# Varying an antibody Fv against the XisI protein

The target is the XisI protein from Bacteroidota: METVTEKTSRHQRIIVDYLKERSAIKHANLPDCENMLVADTENHHYQLLTTGWAPDRFIHSITFHLDIAPDGKIWIRANWTDTDIAQKLVERGVAKSDIVLGFYPDYMREESEYAVC

The starting binder is an antibody Fv: VH: EVQLVESGGGLVQPGGSLRLSCAASGFESSNYRIHWVRQAPGKGLEWVASIRLSRGRTSYADSVKGRFTISADTSKNTAYLQMNSLRAEDTAVYYCARFRLGTNFNTISFKSFYWGQGTLVTVSS VL: DIQMTQSPSSLSASVGDRVTITCRASQSVDYNLFAWYQQKPGKAPKLLIYSASNLNSGVPSRFSGSRSGTDFTLTISSLQPEDFATYYCQQFDLPKPWTFGQGTKVELK

Here is the predicted structure of the unmutated complex.
């Protein structure tokens, strides 16, 4: 049986690896922007953000925000992309019962195939 | 490929009981909600009840509260609708249905919807 | 509970006609948790439009949906023979019970 500490460490590795891979993606339309992984590994807050100058404006956007809760579940707080990040986590070995769609109200999460809480 | 298959319909007398099944396949987990929707002959669609297959909170339409009970067997990915104290107005094709929530653009939305083929329940003397 | 009032209840039309079906919610539907279905006799409802305006996979582009406040509209730009059917709207204003419109039967003129 996997402990909560083991689960948390495994989920942290999956999140960080995925966000690092995602941060390396270059967008031709945004050559002067960079993607940054911001990780609080003590309190388990993980963000990917894009920042820099587009041709006519400054960009500062958080594209993903994932938390690991004390029980080891991954909470998706923000996903501003067209990527199904929950499914990406499942492909990397996260159980659906360990993922929470945190941007839905709790009563709507009962409709999802992921955890409610 | 997701599939929902209803079974258990038939002819029953008023006041009788019947149990419907909704078997789900092609899902990787039982973390989802199954809905029952019925359609009386020549009439529109009416939502009846729902349950989350794993650790299911239940919900019922007022027209069936106290008479119908929804339950689940997660080991079989199956939801059940126990129908008691049946009335003529319960005569309908009973469908089970499910949908998935959207997971992107921080948008509250749904992404897909599945219906079974239906099972007919006839309540008559 | 939100009630869905669908109009018209029936209509007669010819192949090639533009058909418009309206569904009005009795109160605001939070988010775009709203769908349109097509149903032919003896068959389960088939999803056409989800999230009020998104075309479901495999549905012909002649179908479209839109929303203005509490009014939802399904449009068939050029009616085809296979489109004679009954159409239903539905709202998913969770945790409230699902509600459907009473249906619109589209018949050959």
């Amino acid at each position: 049986m996997e402990t909560v500490t083991e689960k948390t460490s495994r989920h942290q590795r999956i999140i960080v690896d995925y966000l690092k891979e995602r941060s390396a993606i270059k967008h031709a339309n945004l050559p002067d922007c960079e993607n940054m992984l911001v990780a609080d590994t003590e309190n388990h807050h993980y963000q990917l953000l894009t920042t820099g100058w587009a041709p006519d404006r400054f960009i500062h956007s958080i594209t993903f925000h994932l938390d690991i809760a004390p029980d080891g579940k991954i909470w998706i707080r923000a996903n501003w992309t067209d990527t199904d990040i929950a499914q990406k986590l499942v492909e990397r070995g996260v159980a659906k019962s360990d993922i929470v769609l945190g941007f839905y109200p709790d009563y709507m999460r009962e409709e999802s195939e992921y955890a409610v809480c | 490929e997701v599939q929902l298959v209803e079974s258990g319909g038939g002819l029953v007398q008023p006041g009788g009981s019947l149990r419907l099944s909704c078997a789900a396949s092609g899902f990787e987990s039982s973390n989802y909600r199954i809905h029952w929707v019925r359609q009386a002959p020549g009439k529109g669609l009416e939502w009846v009840a729902s349950i989350r297959l794993s650790r299911g909170r239940t919900s019922y339409a007022d027209s069936v509260k106290g008479r119908f009970t929804i339950s689940a067997d997660t080991s079989k990915n199956t939801a059940y609708l126990q129908m008691n104290s049946l009335r003529a107005e319960d005569t309908a094709v009973y469908y089970c249905a499910r949908f998935r929530l959207g997971t992107n653009f921080n948008t509250i939305s749904f992404k897909s919807f599945y219906w079974g083929q239906g099972t007919l329940v006839t309540v008559s003397s | 509970d939100i009630q869905m009032t669908q109009s018209p209840s029936s209509l007669s039309a010819s192949v090639g006609d533009r058909v418009t079906i309206t569904c009005r919610a009795s109160q605001s539907v939070d988010y775009n948790l709203f769908a349109w279905y097509q149903q032919k006799p003896g068959k389960a409802p088939k999803l056409l439009i989800y999230s009020a305006s998104n075309l479901n996979s495999g549905v012909p582009s002649r179908f479209s949906g839109s929303r203005s406040g509490t009014d939802f509209t399904l449009t068939i730009s050029s009616l085809q023979p296979e489109d004679f059917a009954t159409y239903y709207c539905q709202q998913f204003d969770l945790p409230k019970p699902w509600t459907f419109g009473q249906g619109t039967k589209v018949e050959l003129k």

The site combines a short acidic helix, carrying Tyr107, Met108, Glu110 and Glu111, with the loops around Tyr104 and Glu113 and a strand and loop running from Arg77 to Asp84. CDR-H3 lies along Asn79 and Tyr104, heavy-chain arginines face the glutamates, and the light chain covers Tyr107 and Met108.

Binder residues carry H: (heavy) or L: (light) and are numbered sequentially along each chain; target residues have no prefix. All structures and binding changes here are computed, not measured. Each variant is built on, and compared with, the best design so far.

## H:Tyr32 to Leu and H:Leu101 to Phe

H:Tyr32, in CDR-H1, only grazes Glu110 and Ser112, while H:Leu101, in CDR-H3, nestles against Tyr104, Glu111 and Ser112. Together the replacements are expected to reduce affinity. No reliable complex emerges. A phenyl ring may crowd the leucine's niche, but either change could be responsible.

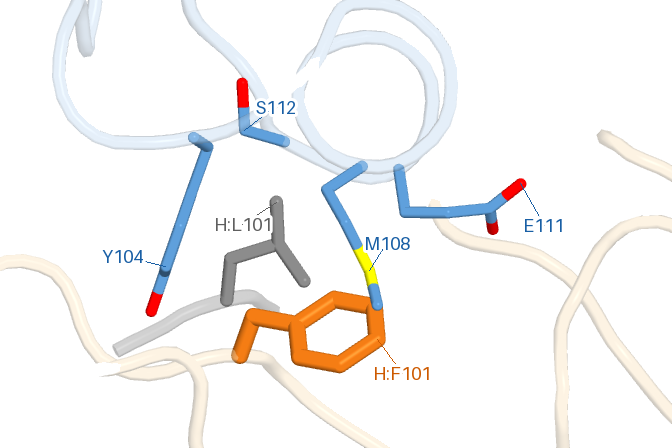
H:Leu101 to Phe near Tyr104, Met108, Glu111 and Ser112, with the old side chain gray, the new one orange and target residues blue. Throughout, dashed lines are the polar contacts of just the one model drawn; the discussion ignores those that don't recur across predictions.

## H:His35 to Leu and L:Pro95 to Trp

H:His35 hydrogen-bonds to Glu111, and L:Pro95, in CDR-L3, rests on Tyr107. This pair is expected to reduce affinity, and the binder's placement becomes uncertain. Leucine cannot make that hydrogen bond and tryptophan is far bulkier than proline, so both are suspects.

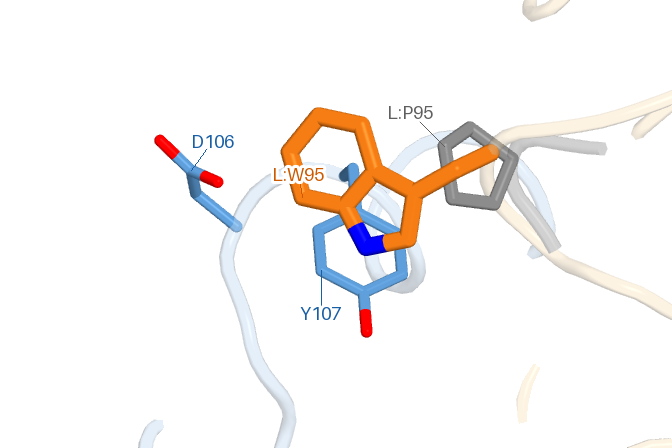
L:Pro95 to Trp beside Asp106 and Tyr107, overlaid on the earlier design's pose.

## H:Arg100 to Gln

H:Arg100, in CDR-H3, lies against Glu113 and forms a salt bridge with it. Glutamine is expected to reduce affinity, and yields no trustworthy pose. The shorter, neutral side chain probably cannot stand in for that charge pairing.

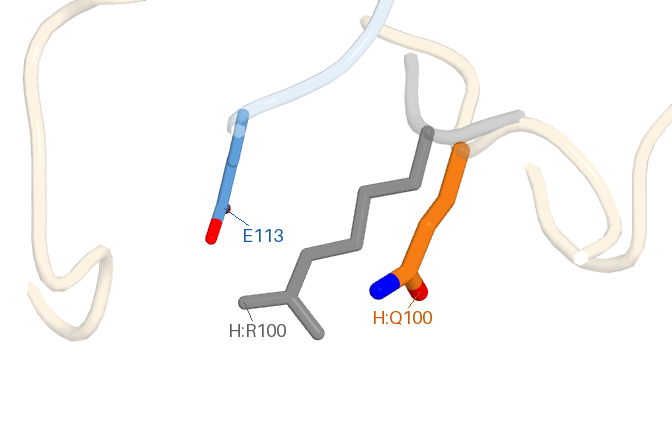
H:Arg100 to Gln beside Glu113.

## H:Thr107 to Val

The backbone of H:Thr107 hydrogen-bonds to Tyr104, and valine swaps the side-chain hydroxyl for a methyl. The change is expected to reduce affinity. Valine makes no consistent target contact, and H:Phe105 loses its backbone bond to Thr81. The hydroxyl may help hold CDR-H3 in shape.

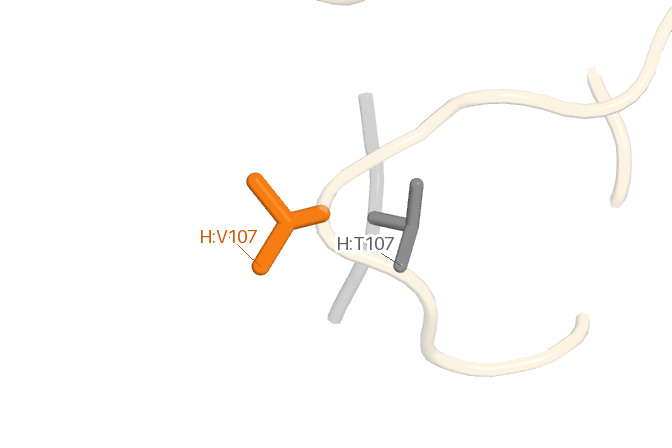
H:Thr107 to Val, with the old binder overlaid on the new pose and no target residue near enough to draw.

## H:Phe105 to Tyr

H:Phe105 pairs its backbone with those of Asn79 and Thr81 and leans on Thr81 and Asp82. Adding a hydroxyl is expected to reduce affinity. Tyrosine keeps the Asn79 bond but loses Thr81 and shifts toward Trp80 and Phe103, while H:Asn106 gives up Ala78 and its own backbone pairing with Asn79. The loop appears to slip along the target.

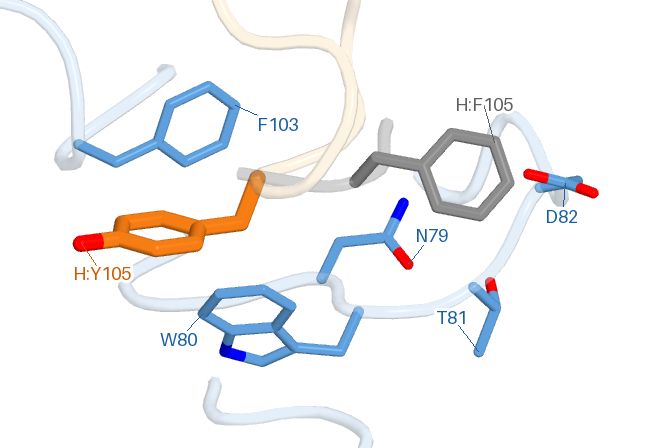
H:Phe105 to Tyr among Asn79, Trp80, Thr81, Asp82 and Phe103.

## H:Leu101 to Thr and H:Phe105 to Tyr

This variant alters both the leucine against Tyr104, Glu111 and Ser112 and the phenylalanine on Thr81 and Asp82. It is expected to reduce affinity, with no dependable pose. Threonine offers less hydrophobic surface, but tyrosine is unfavorable alone, so threonine's share is unclear.

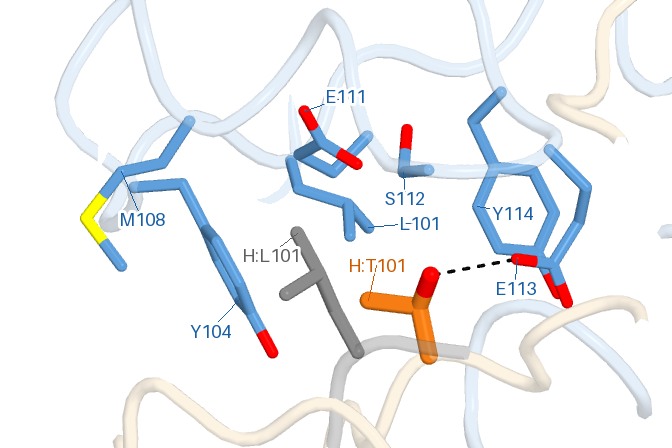
H:Leu101 to Thr near the target's Leu101, Tyr104, Met108, Glu111 and Ser112.

## H:Asn104 to Lys

H:Asn104, in CDR-H3, touches Asp82 and hydrogen-bonds to its backbone. Lysine is expected to enhance affinity, and this becomes the best design so far. The hydrogen bond goes, the contact with Asp82 stays, and H:Asn106 settles against Asn79. The acidic surroundings might suit lysine, but no salt bridge appears, and the contacts leave the gain largely unexplained.

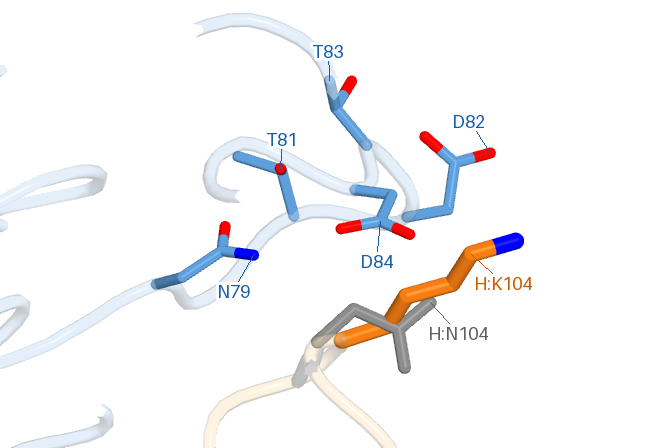
H:Asn104 to Lys beside Asn79, Thr81, Asp82, Thr83 and Asp84.

## H:Asn31 to Leu and H:Arg33 to Leu

In CDR-H1, H:Asn31 touches Glu113 and pairs with its backbone, while H:Arg33 forms salt bridges with Glu110 and Glu111. The leucines are expected to enhance affinity, and both are carried forward.

H:Leu31 has no persistent contact, and H:Leu33 rests against Glu111. H:Tyr32 now lies on Ser112 and Glu113, and H:Arg52 gains contact with Glu111, although hydrogen bonds from H:His35 and H:Arg52 are lost. Closer packing may outweigh the lost polar interactions, particularly with other arginines nearby. Neither leucine can be credited alone.

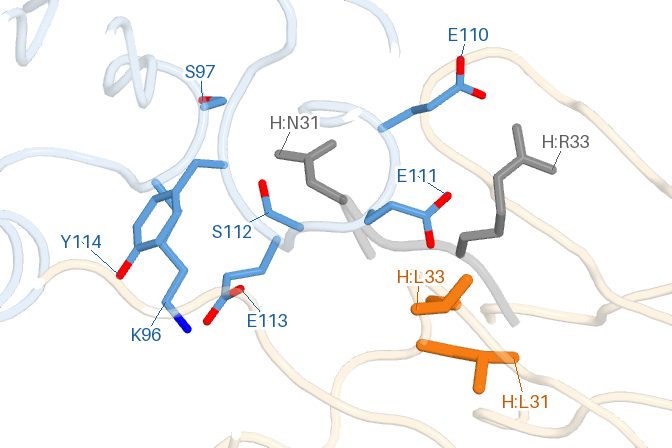
H:Asn31 to Leu and H:Arg33 to Leu near Glu110, Glu111, Ser112 and Glu113.

## H:Phe105 to Asn

H:Phe105 still covers Thr81 and Asp82 and bonds to the Asn79 and Thr81 backbones. Asparagine is expected to reduce affinity sharply. Only the Asn79 bond survives, and the salt bridge from H:Lys111 to Asp84 also disappears. Given the tyrosine result too, a plain nonpolar ring seems to seat this part of the loop.

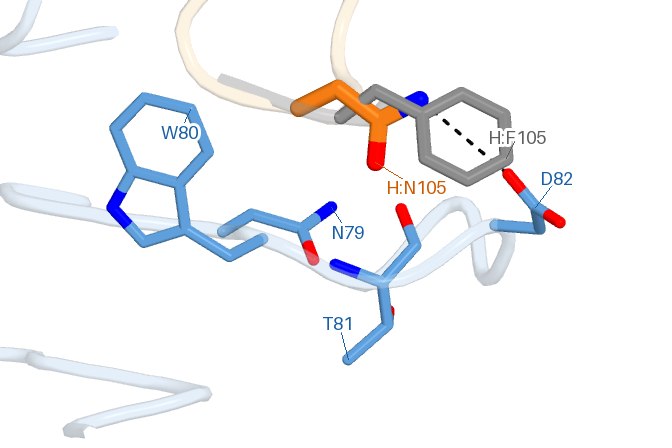
H:Phe105 to Asn beside Asn79, Trp80, Thr81 and Asp82.

## H:Tyr32 to Lys and H:Leu101 to Phe

H:Tyr32 now spans Glu111, Ser112 and Glu113, and H:Leu101 touches the target's Leu101, Tyr104, Glu111 and Ser112. Replacing both is expected to reduce affinity greatly, and no credible complex results. Lysine's charge matches the glutamates, but losing the flat ring, crowding the leucine's niche, or both may count for more.

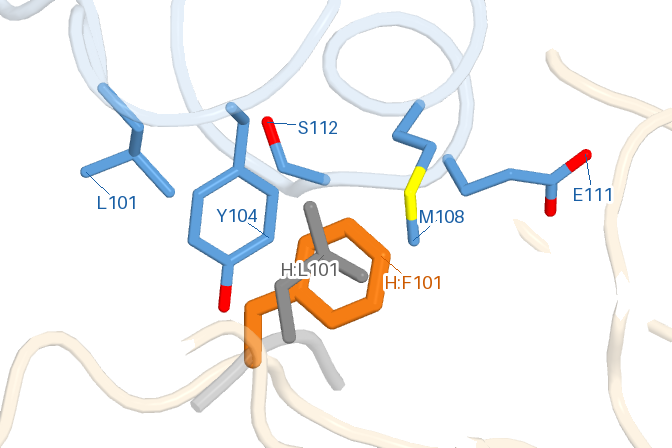
H:Leu101 to Phe among the target's Leu101, Tyr104, Met108, Glu111 and Ser112.

## H:Phe105 to Asn and L:Pro95 to Gly

These replacements remove the ring over Thr81 and Asp82 and the proline against Tyr107. The combination is expected to reduce affinity substantially. Glycine makes no lasting contact, and H:Asn105 takes up the contacts with Ala78, Asn79, Trp80 and Phe103 originally made by H:Asn106, suggesting a shift in register. Asparagine alone is already costly, so glycine's effect is uncertain.

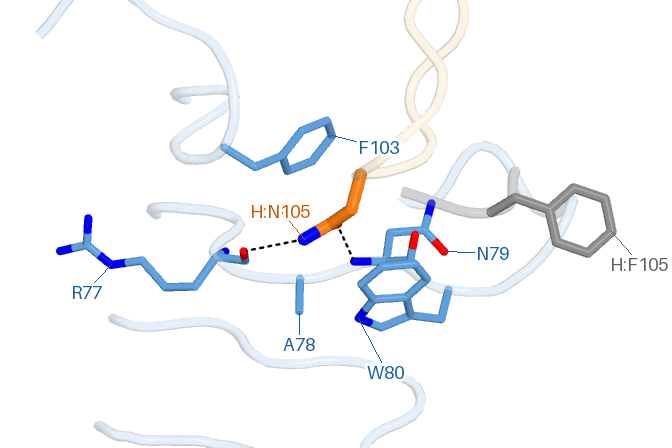
H:Phe105 to Asn near Ala78, Asn79, Trp80 and Phe103, with the old binder overlaid on the new pose.

## H:Arg57 to Leu and H:Gly102 to Arg

H:Arg57, in CDR-H2, forms a salt bridge with Glu110, and the backbone of H:Gly102 hydrogen-bonds to Tyr104. This variant is expected to reduce affinity by a wide margin, and its pose is unresolved. Leucine cannot pair with the glutamate, and arginine may be too long for the glycine's place in the loop.

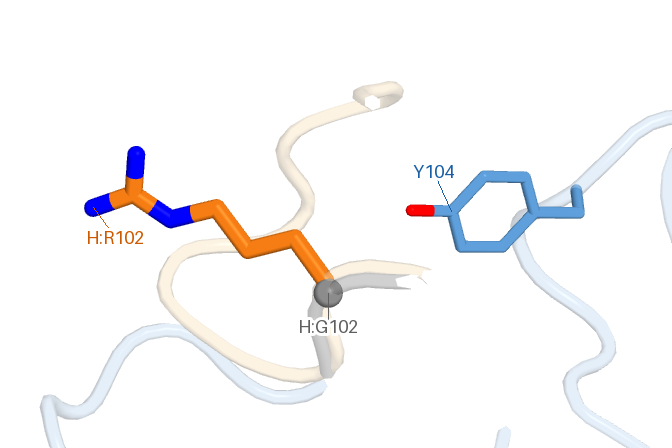
H:Gly102 to Arg beside Tyr104.

## H:Tyr32 to Asp and L:Tyr31 to Leu

H:Tyr32 lies across Glu111, Ser112 and Glu113, while L:Tyr31, in CDR-L1, covers Met108. Exchanging both rings is expected to reduce affinity severely. No convincing pose is found. Aspartate would probably be repelled by the glutamates, and leucine may cover the methionine less well.

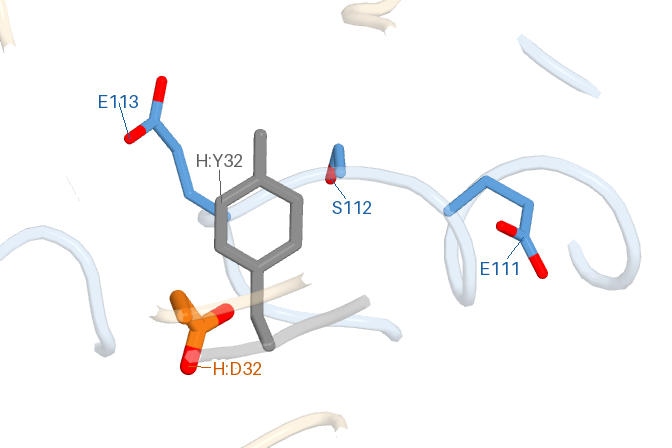
H:Tyr32 to Asp beside Glu111, Ser112 and Glu113.

## H:Gly102 to Asp and H:Lys104 to Thr

H:Gly102 bonds to Tyr104 through its backbone, and H:Lys104 at this stage runs along Asp82, Thr83 and Asp84. The pair is expected to enhance affinity, and both replacements join the best design so far.

Aspartate preserves the backbone bond, and threonine touches only Asp82. H:Leu101 gains Met108 and H:Phe110 gains Glu111, while the bridge from H:Lys111 to Asp84 is lost. The loop may sit more snugly against the helix, though the two effects cannot be separated. A positive charge at H:104 is evidently not required.

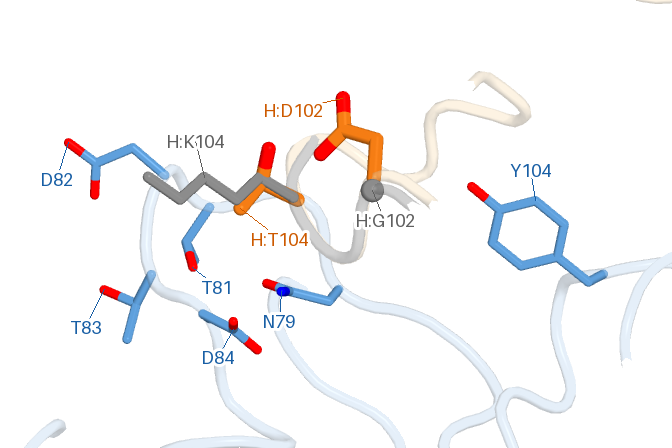
H:Gly102 to Asp and H:Lys104 to Thr near Asn79, Asp82, Asp84 and Tyr104.

## H:Arg57 to Met and H:Asp102 to Glu

H:Arg57 still pairs with Glu110, and H:Asp102 holds the backbone bond to Tyr104. These replacements are expected to reduce affinity markedly. Glutamate retains that bond, whereas methionine hardly reaches Glu110. The missing salt bridge is the likelier cause, although both variants lacking H:Arg57 also lengthen the side chain at H:102.

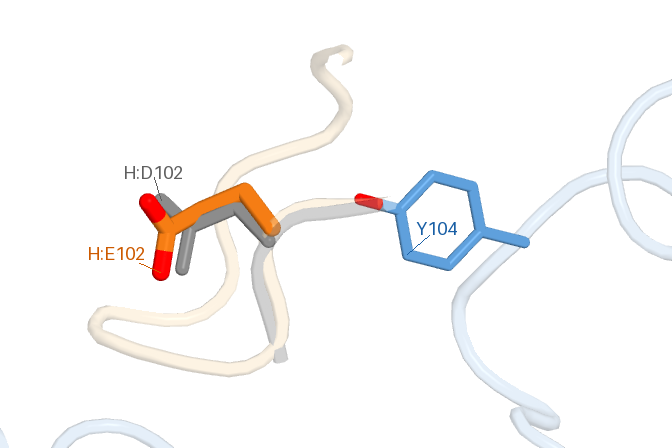
H:Asp102 to Glu beside Tyr104.

## The resulting design

The best design overall carries H:Asn31 to Leu, H:Arg33 to Leu, H:Gly102 to Asp and H:Asn104 to Thr, the last by way of lysine. Its interface is confidently modelled, and it is expected to enhance affinity greatly over the start.

Its sequence is: VH: EVQLVESGGGLVQPGGSLRLSCAASGFESSLYLIHWVRQAPGKGLEWVASIRLSRGRTSYADSVKGRFTISADTSKNTAYLQMNSLRAEDTAVYYCARFRLDTTFNTISFKSFYWGQGTLVTVSS VL: DIQMTQSPSSLSASVGDRVTITCRASQSVDYNLFAWYQQKPGKAPKLLIYSASNLNSGVPSRFSGSRSGTDFTLTISSLQPEDFATYYCQQFDLPKPWTFGQGTKVELK

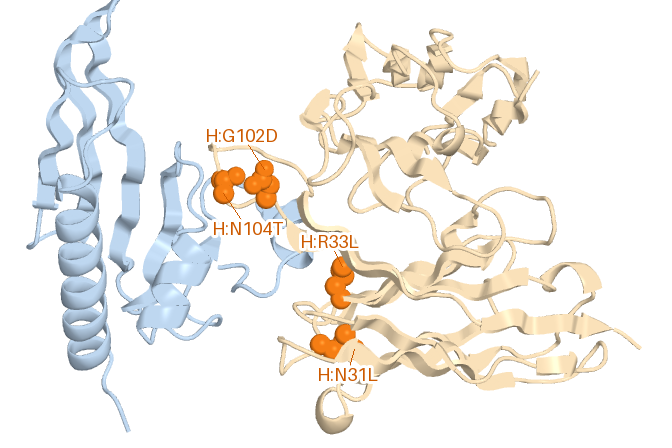
The final complex, with the target pale blue, the binder pale orange and side chains that differ from the start as orange spheres.

## What this target wants from a binder

The predictions favor a CDR-H3 whose backbone stays in register with Asn79, Thr81 and Tyr104. That means phenylalanine at H:105, followed by H:Asn106 against Trp80 and Phe103, and threonine at H:107. H:104 is more permissive, and threonine there works alongside aspartate at H:102.

The acidic patch favors well-placed arginines: H:Arg100 on Glu113 and, less cleanly tested, H:Arg57 on Glu110, with H:Arg52 and H:Arg55 also forming salt bridges. Not every bridge is needed, since leucines at H:31 and H:33 together are preferred to the original polar pair.

Packing comes from H:Tyr32 across Glu111 to Glu113, H:Leu101 against Tyr104 and Met108, and L:Tyr31, L:Leu33 and L:Leu94 around Met108. The tyrosines and H:Leu101 are only ever changed in pairs, so the case for each is suggestive.

The predictions argue against polar substitutes for H:Phe105, even tyrosine, against valine at H:107 and against neutralizing H:Arg100. More tentatively, they disfavor an acid at H:32, a different size at H:101 and long side chains at H:102.